The starting design was an antibody Fv whose heavy-chain loops sat across a strand-and-loop surface of a Bacteroidota protein containing a secretion system C-terminal sorting domain.

Target sequence: MKKNYLLIIVLLTSTLSFGQLSNSEPRNGYNQIDGFAVYPNPITNGSFRISFTQGTTKELKVYDMLGKLVLAKNVRRNVLIKVDKLNPGIYILRVEEDGKKATRKLVIE

Starting Fv: VH: EVQLVESGGGLVQPGGSLRLSCEASEIIGLLRLMNWVRQAPGKGLEWVSIIGAYGKILYADSVKGRFTISRDNSKNTMYLQMNSLRAEDTAVYYCARMPFGHYFDFWGQGTLVTVSS VL: QSVLTQPPSVSAAPGQKVTISCSGSSSNIGSNGVSWYQQLPGTAPKLLIYDNNKRPSGIPDRFSGSKSGTSATLGITGLQTGDEADYYCGTYGSSDSALVFGGGTKLTVL

Here is the predicted structure of the unmutated complex.
Amino acid sequence: MKKNYLLIIVLLTSTLSFGQLSNSEPRNGYNQIDGFAVYPNPITNGSFRISFTQGTTKELKVYDMLGKLVLAKNVRRNVLIKVDKLNPGIYILRVEEDGKKATRKLVIE
Amino acid sequence: EVQLVESGGGLVQPGGSLRLSCEASEIIGLLRLMNWVRQAPGKGLEWVSIIGAYGKILYADSVKGRFTISRDNSKNTMYLQMNSLRAEDTAVYYCARMPFGHYFDFWGQGTLVTVSS
Amino acid sequence: QSVLTQPPSVSAAPGQKVTISCSGSSSNIGSNGVSWYQQLPGTAPKLLIYDNNKRPSGIPDRFSGSKSGTSATLGITGLQTGDEADYYCGTYGSSDSALVFGGGTKLTVL
Repeated sequence: MKKNYLLIIVLLTSTLSFGQLSNSEPRNGYNQIDGFAVYPNPITNGSFRISFTQGTTKELKVYDMLGKLVLAKNVRRNVLIKVDKLNPGIYILRVEEDGKKATRKLVIE
Repeated sequence: EVQLVESGGGLVQPGGSLRLSCEASEIIGLLRLMNWVRQAPGKGLEWVSIIGAYGKILYADSVKGRFTISRDNSKNTMYLQMNSLRAEDTAVYYCARMPFGHYFDFWGQGTLVTVSS
Repeated sequence: QSVLTQPPSVSAAPGQKVTISCSGSSSNIGSNGVSWYQQLPGTAPKLLIYDNNKRPSGIPDRFSGSKSGTSATLGITGLQTGDEADYYCGTYGSSDSALVFGGGTKLTVL
């Protein structure tokens, strides 16, 4: 009897974890760009790194939560992005490469 | 094609309340920027409120403390709760979608709110 | 009083060209993209121009936009009677007021 409850609990926790991660609002954003990574996030020291698998040029844009463009840059591979002039808060990072898109929530502390 | 349909307008006395709804044909999740814009009879367009990315909210000074914007993503619907209504709130109220870049690419047909004794 | 200033009205004959101005400041038009909207009588506004000079799909190229300094201009060539409408400019307002509109310009086609 107790083993059946334990098995049910494990299965429920596993399914709940996957369900929350696959919602229409993807965890940390939408990503079609291979190897796309952003760190650290939250940003604590005024800069973050962005990396990709491919060395092709990508268009990077950062928006505030009201849709105002606050940073735009073309990048190729692993690069340090300075955001020390931006106020603390939540931002949206968007990256485009040849029709492919990636989006992340960016937290500046 | 995105379709936006407003509802909930009507005649109300000063000091009264109304709740407007805007139903969208496409998902308006946490990354869609949705707005209310109003137009008094014979007058120009006035921005009223935005619910932005991750639920960031702003109001025009003329409605702060009286109007509350919200959304229910499960119903694909945005709301405007309007309290303490005044004669100057009389207008057609539009919902409008804003992509990143601060322009309105789709507008609803509007719903009329009349505040009169 | 609108933050963005437009002439209240303009008129021209069919086939002519007309321009509609929108004057603002360095903090709005000077720093941000400008959009233009057409409102035909009894209808909702429709996007004509975004990001100063870009046309959405379905807008004919006789509609054009430009920006210089703190001013924006909508141009309409080959005027048709169906162009008779109100025209509004819009742009980013401030961190406290996400968007601002001009007062609108009534175009009459005579």

Each chain is numbered sequentially. H: and L: mark the binder's heavy and light chains, and unprefixed residues belong to the target. All structures and outcomes here are model predictions, and none comes from an experiment.

H:Leu33, H:Ile50, H:Lys56 and H:Leu58 gathered around Leu66, while H:Ala53, H:Tyr54 and H:Phe100 lay against Ile92. H:Ala53 and H:Gly101 made backbone hydrogen bonds with Met65 and Gly67, respectively, and the light chain reached Lys68.

## Design 1

Replacing H:Gly29 with His and H:Leu30 with Asp raised predicted affinity, and this became the current lead. The pose shifted, the histidine grazed Pro26, and the aspartate gave up leucine's packing and backbone hydrogen bond with Glu25. These contacts do not explain the gain.

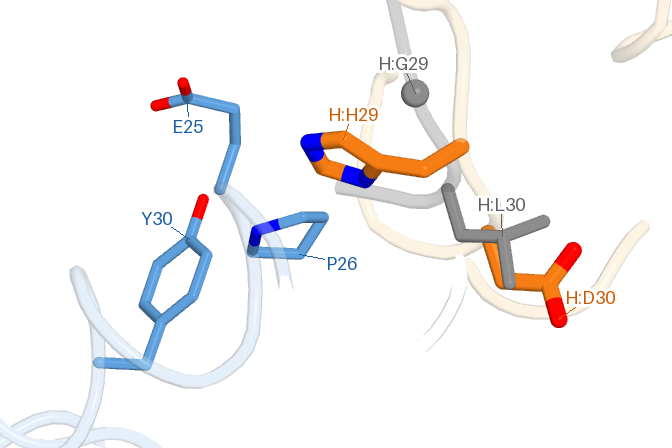
H:Gly29 to His and H:Leu30 to Asp near Glu25 and Pro26, with old side chains gray, new ones orange and target residues blue. These views use one predicted model apiece and draw its polar contacts as dashes; the discussion ignores those that don't recur across predictions.

## Design 2

The replacements were H:Phe100 to Tyr, H:His102 to Asn and L:Ser94 to Gly, and severe impairment of predicted binding followed. The asparagine lost histidine's packing on Gly67 and Lys68. The binder shifted, gaining a salt bridge to Lys61 but losing H:Gly101's backbone bond to Gly67, possibly a poor trade.

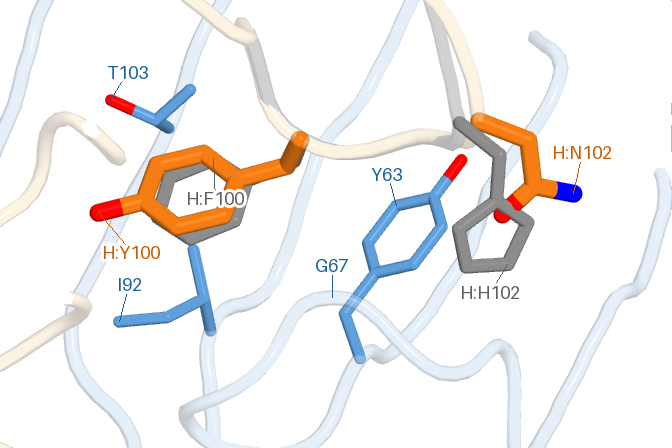
H:Phe100 to Tyr and H:His102 to Asn, with Tyr63, Gly67 and Ile92.

## Design 3

Carrying H:Leu33 to Asn, the binder formed a far weaker predicted interaction than the current lead and had no reliable placement. This CDR-H1 leucine had rested on Leu66, and a polar amide is probably a poor partner for that hydrocarbon side chain.

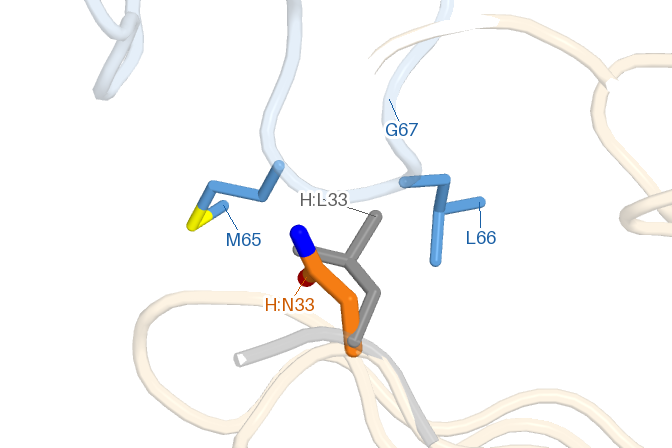
H:Leu33 to Asn laid onto the earlier pose, beside Met65, Leu66 and Gly67.

## Design 4

H:Leu31 to Asn and H:Gly52 to Ser were modeled together and appeared to impair binding badly. The leucine had covered Ile92, and the glycine had skimmed Met65. The variant's position was uncertain, so lost hydrophobic cover and crowding are only possible causes.

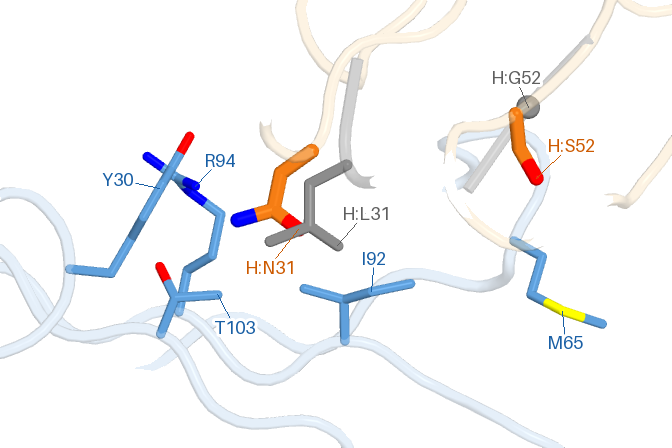
H:Leu31 to Asn and H:Gly52 to Ser laid onto the earlier pose, near Met65 and Ile92.

## Design 5

H:Ile50 to Arg, H:Lys56 to Leu and H:Gly101 to Ser sharply lowered predicted affinity, leaving no trustworthy pose. All the original residues had touched the Met65–Gly67 loop. A charged arginine beside Leu66 is a plausible culprit, though it was never tested alone.

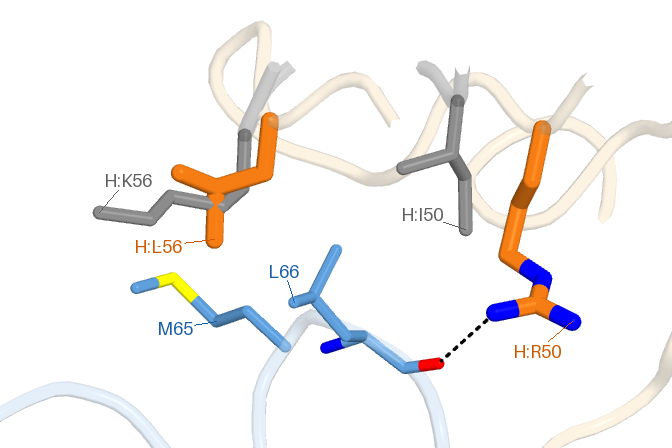
H:Lys56 to Leu and H:Ile50 to Arg, with Met65 and Leu66.

## Design 6

With H:Leu33 to Tyr and H:Phe100 to Leu, a large loss of predicted binding followed. The tyrosine added hydrogen bonds to the backbone of Asp64 and Met65, while the leucine no longer reached Arg94. H:Ala53 lost its hold on Met65 and Ile92, suggesting that the bulky ring may have pushed the binder out of position.

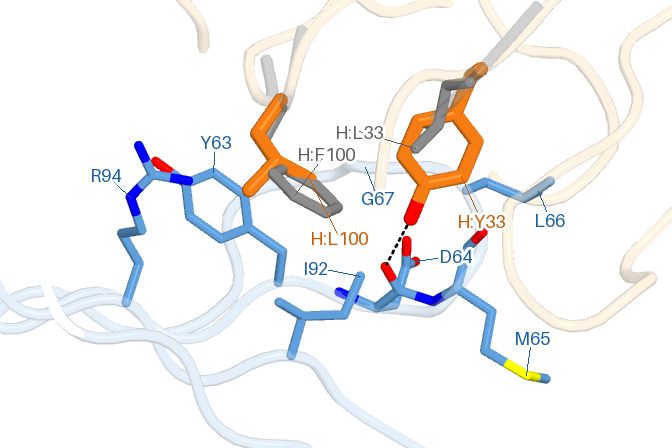
H:Leu33 to Tyr and H:Phe100 to Leu, with Asp64, Met65, Leu66 and Ile92.

## Design 7

Carrying H:His102 to Ser, the binder made a stronger predicted interaction and became the current lead. Histidine had pressed against Gly67 and Lys68, whereas serine only brushed them. A smaller polar group may fit this edge of CDR-H3 more comfortably.

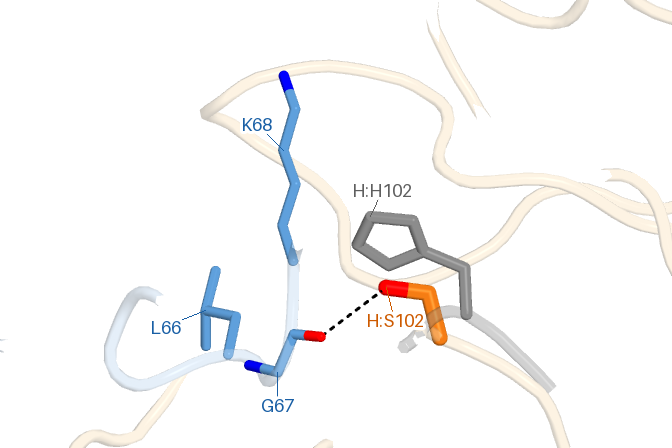
H:His102 to Ser beside Leu66, Gly67 and Lys68.

## Design 8

Modeling H:Leu58 to Ile with H:Pro99 to Ala appeared to enhance binding, and both were carried forward. Isoleucine kept the hydrophobic contact with Leu66, and alanine dropped proline's faint touch on Glu25. Some packing disappeared elsewhere, including H:Leu33 on Leu66, so the contacts offer no clear explanation.

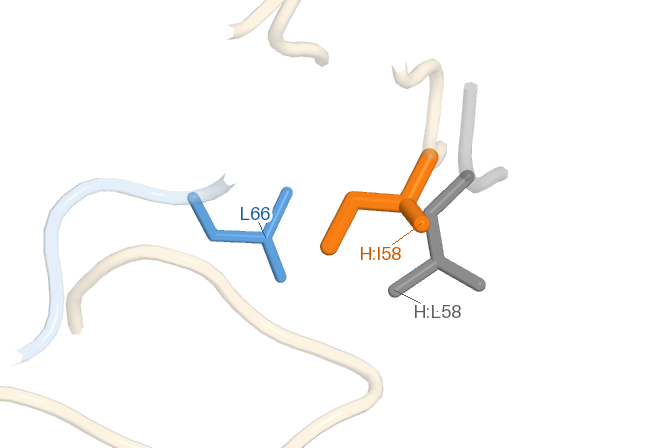
H:Leu58 to Ile next to Leu66.

## Design 9

H:His29 to Gly, H:Phe100 to Tyr and L:Ala98 to Pro lowered predicted affinity. Glycine surrendered the hydrogen bond to Glu25 and packing on Arg27 that histidine had acquired by then. In the shifted pose, tyrosine left Tyr63 and Gly67 and bonded to Glu25. New contacts, including proline on Leu66, apparently did not compensate.

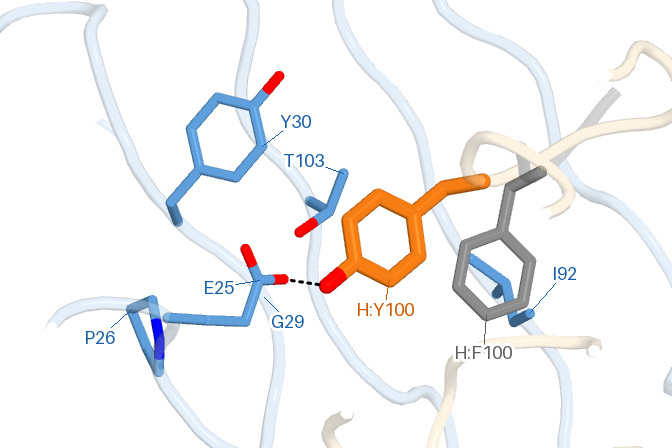
H:Phe100 to Tyr, with Glu25, Ile92 and Thr103.

## Design 10

The binder received H:Gly101 to Asp and L:Tyr92 to Gly, and predicted binding weakened. The aspartate preserved the backbone bond to Gly67, but the light chain lost the ring lying against Lys68, and the pose moved. Aromatic rings pack well along lysine's hydrocarbon stem, so that loss may have mattered.

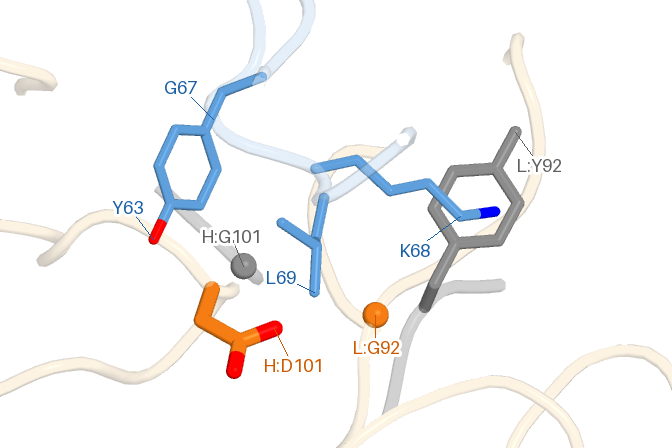
H:Gly101 to Asp and L:Tyr92 to Gly, near Gly67 and Lys68.

## Design 11

Carrying H:Glu26 to Gln and H:Phe100 to Met, the binder roughly matched the current lead's predicted interaction, and neither replacement was kept. Glutamine added a hydrogen bond to Ser24. Methionine still covered Tyr63 and Ile92 and traded Gly67 for Arg94, suggesting that a long hydrophobic chain could stand in for the ring.

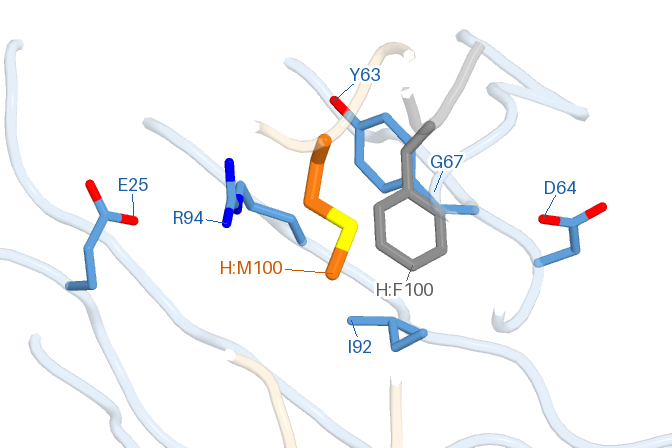
H:Phe100 to Met among Tyr63, Ile92 and Arg94.

## Design 12

H:Ile27 to Ala appeared to leave modeled binding about the same and was not retained. Both side chains only grazed Arg27, consistent with a peripheral position, although H:Lys56 lost its contact with Leu66.

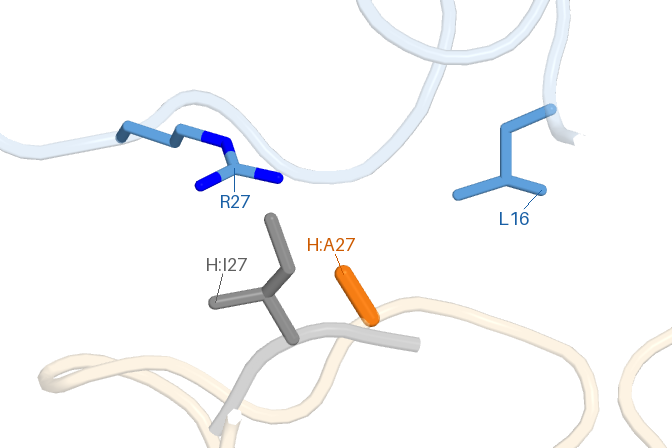
H:Ile27 to Ala near Arg27.

## Design 13

H:Ala53 to Ser and H:Ser102 to Leu greatly lowered predicted affinity. Serine kept alanine's contacts, and leucine added packing on Gly67 and Lys68, so contacts alone do not explain the drop. Burying a hydroxyl against Met65 and Ile92 may have been costly, as may restoring bulk at H:102.

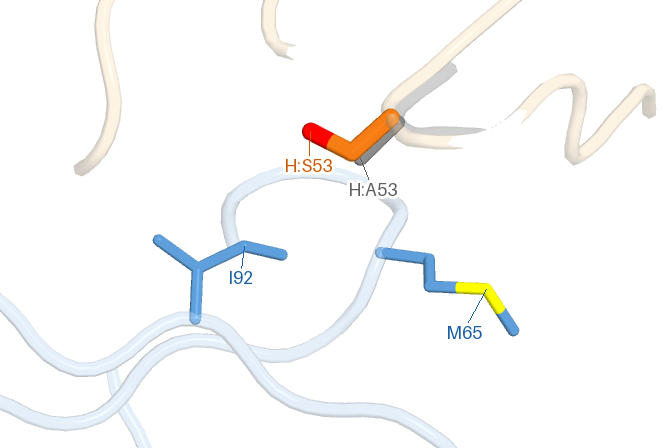
H:Ala53 to Ser against Met65 and Ile92.

## Design 14

After H:Arg32 to Tyr and H:Ala53 to Ser, predicted binding was heavily impaired. Arginine had packed against Glu25 and bonded to its backbone, while tyrosine found no lasting partner. The pose shifted, and this time serine lost Met65 and Ile92 as well. Either replacement could have contributed.

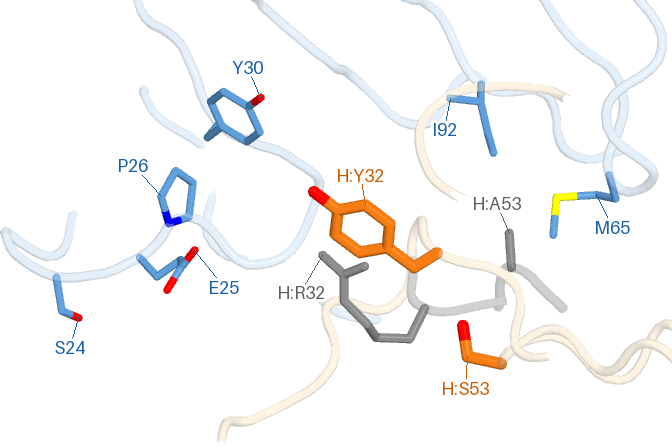
H:Arg32 to Tyr and H:Ala53 to Ser, with Glu25, Met65 and Ile92.

## Design 15

Carrying H:Tyr54 to Phe, H:Phe100 to Tyr and H:Ser102 to Asn, the binder formed a stronger predicted interaction and became the current lead. Phenylalanine kept Ile90, Ile92 and Lys105 and added Asn28. Tyrosine extended the old ring's contacts to Arg94, and asparagine hydrogen-bonded to the backbone of Leu66 and Lys68. That same tyrosine and asparagine had appeared in Design 2, so their value probably depended on the surrounding sequence and pose.

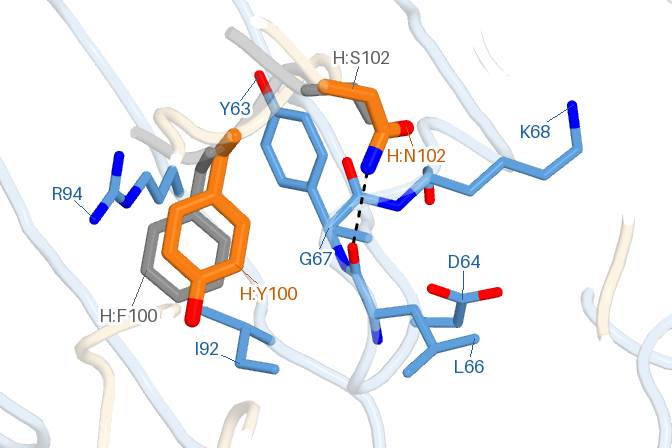
H:Phe100 to Tyr and H:Ser102 to Asn, with Tyr63, Leu66, Lys68 and Arg94.

## Design 16

H:Tyr100 to Gln and L:Tyr92 to Thr appeared to weaken modeled binding drastically. Glutamine held only Tyr63, letting go of Gly67, Ile92 and Arg94, and threonine scarcely reached Lys68. The binder shifted and lost L:Asn32's hydrogen bond to Lys68 too. Smaller polar groups seemed unable to supply the rings' broad packing.

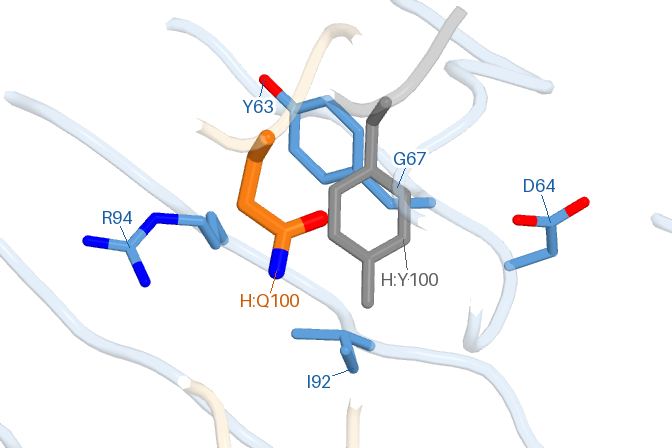
H:Tyr100 to Gln, with Tyr63, Ile92 and Arg94.

## Design 17

H:Leu31 to Ser and H:Gly52 to Ser cut predicted affinity steeply. Leucine's contacts with Arg27, Asn28 and Ile92 vanished, and H:Ala53 came away from Met65 and Ile92 as the pose changed. As in Design 4, a polar H:31 came paired with serine at H:52, so their effects could not be separated.

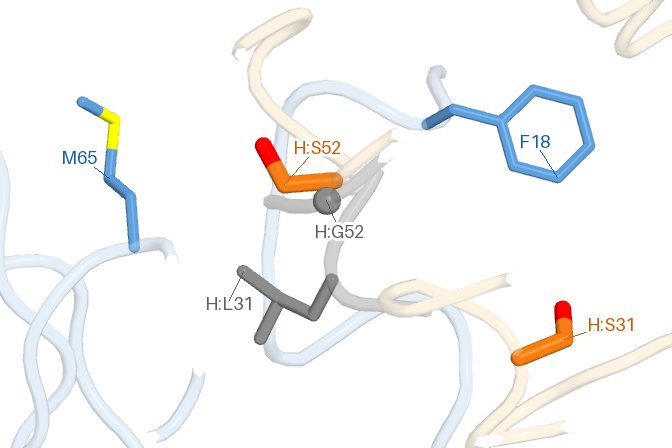
H:Leu31 to Ser and H:Gly52 to Ser, with Phe18 and Met65.

## The resulting binder

Design 15 was the best overall, with a confidently modeled interface and far better predicted binding than the start. It combined H:His29, H:Asp30, H:Phe54, H:Ile58, H:Ala99, H:Tyr100 and H:Asn102.

Final Fv: VH: EVQLVESGGGLVQPGGSLRLSCEASEIIHDLRLMNWVRQAPGKGLEWVSIIGAFGKIIYADSVKGRFTISRDNSKNTMYLQMNSLRAEDTAVYYCARMAYGNYFDFWGQGTLVTVSS VL: QSVLTQPPSVSAAPGQKVTISCSGSSSNIGSNGVSWYQQLPGTAPKLLIYDNNKRPSGIPDRFSGSKSGTSATLGITGLQTGDEADYYCGTYGSSDSALVFGGGTKLTVL

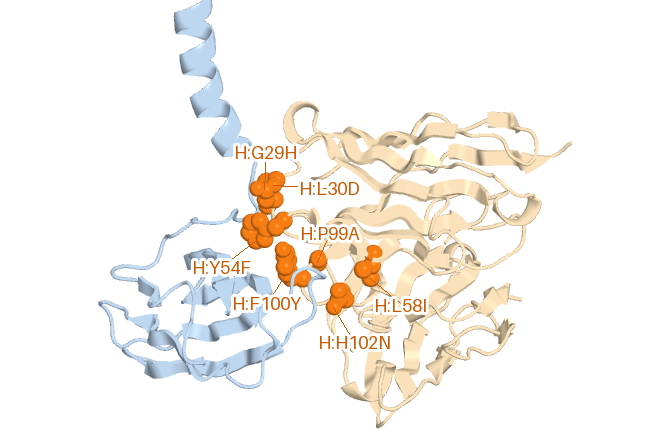
The final complex, with the target pale blue, the binder pale orange and side chains that differ from the start as orange spheres.

## What this target wants

The predictions favor hydrophobic cover over Leu66 and Ile92. Aliphatic side chains at H:33, H:50 and H:58 served Leu66, while H:Leu31 and rings at H:54 and H:100 served Ile92. Methionine also appeared tolerable at H:100.

They also favor small residues along the Met65–Gly67 loop, with H:Gly52 beside H:Ala53 and H:Gly101, which supplied backbone hydrogen bonds. A compact polar residue suited H:102. At the edges, the best design had H:His29 on Arg27, H:Arg32 on Glu25, and L:Asn32 and L:Tyr92 on Lys68.

The clearest thing to avoid is asparagine at H:33. Designs with polar replacements at H:31, H:50, H:52 or H:53, or without the L:92 ring, also fared poorly, though always alongside other changes. Extra contacts did not reliably improve predicted binding, particularly when the backbone bonds to Met65 or Gly67 were lost.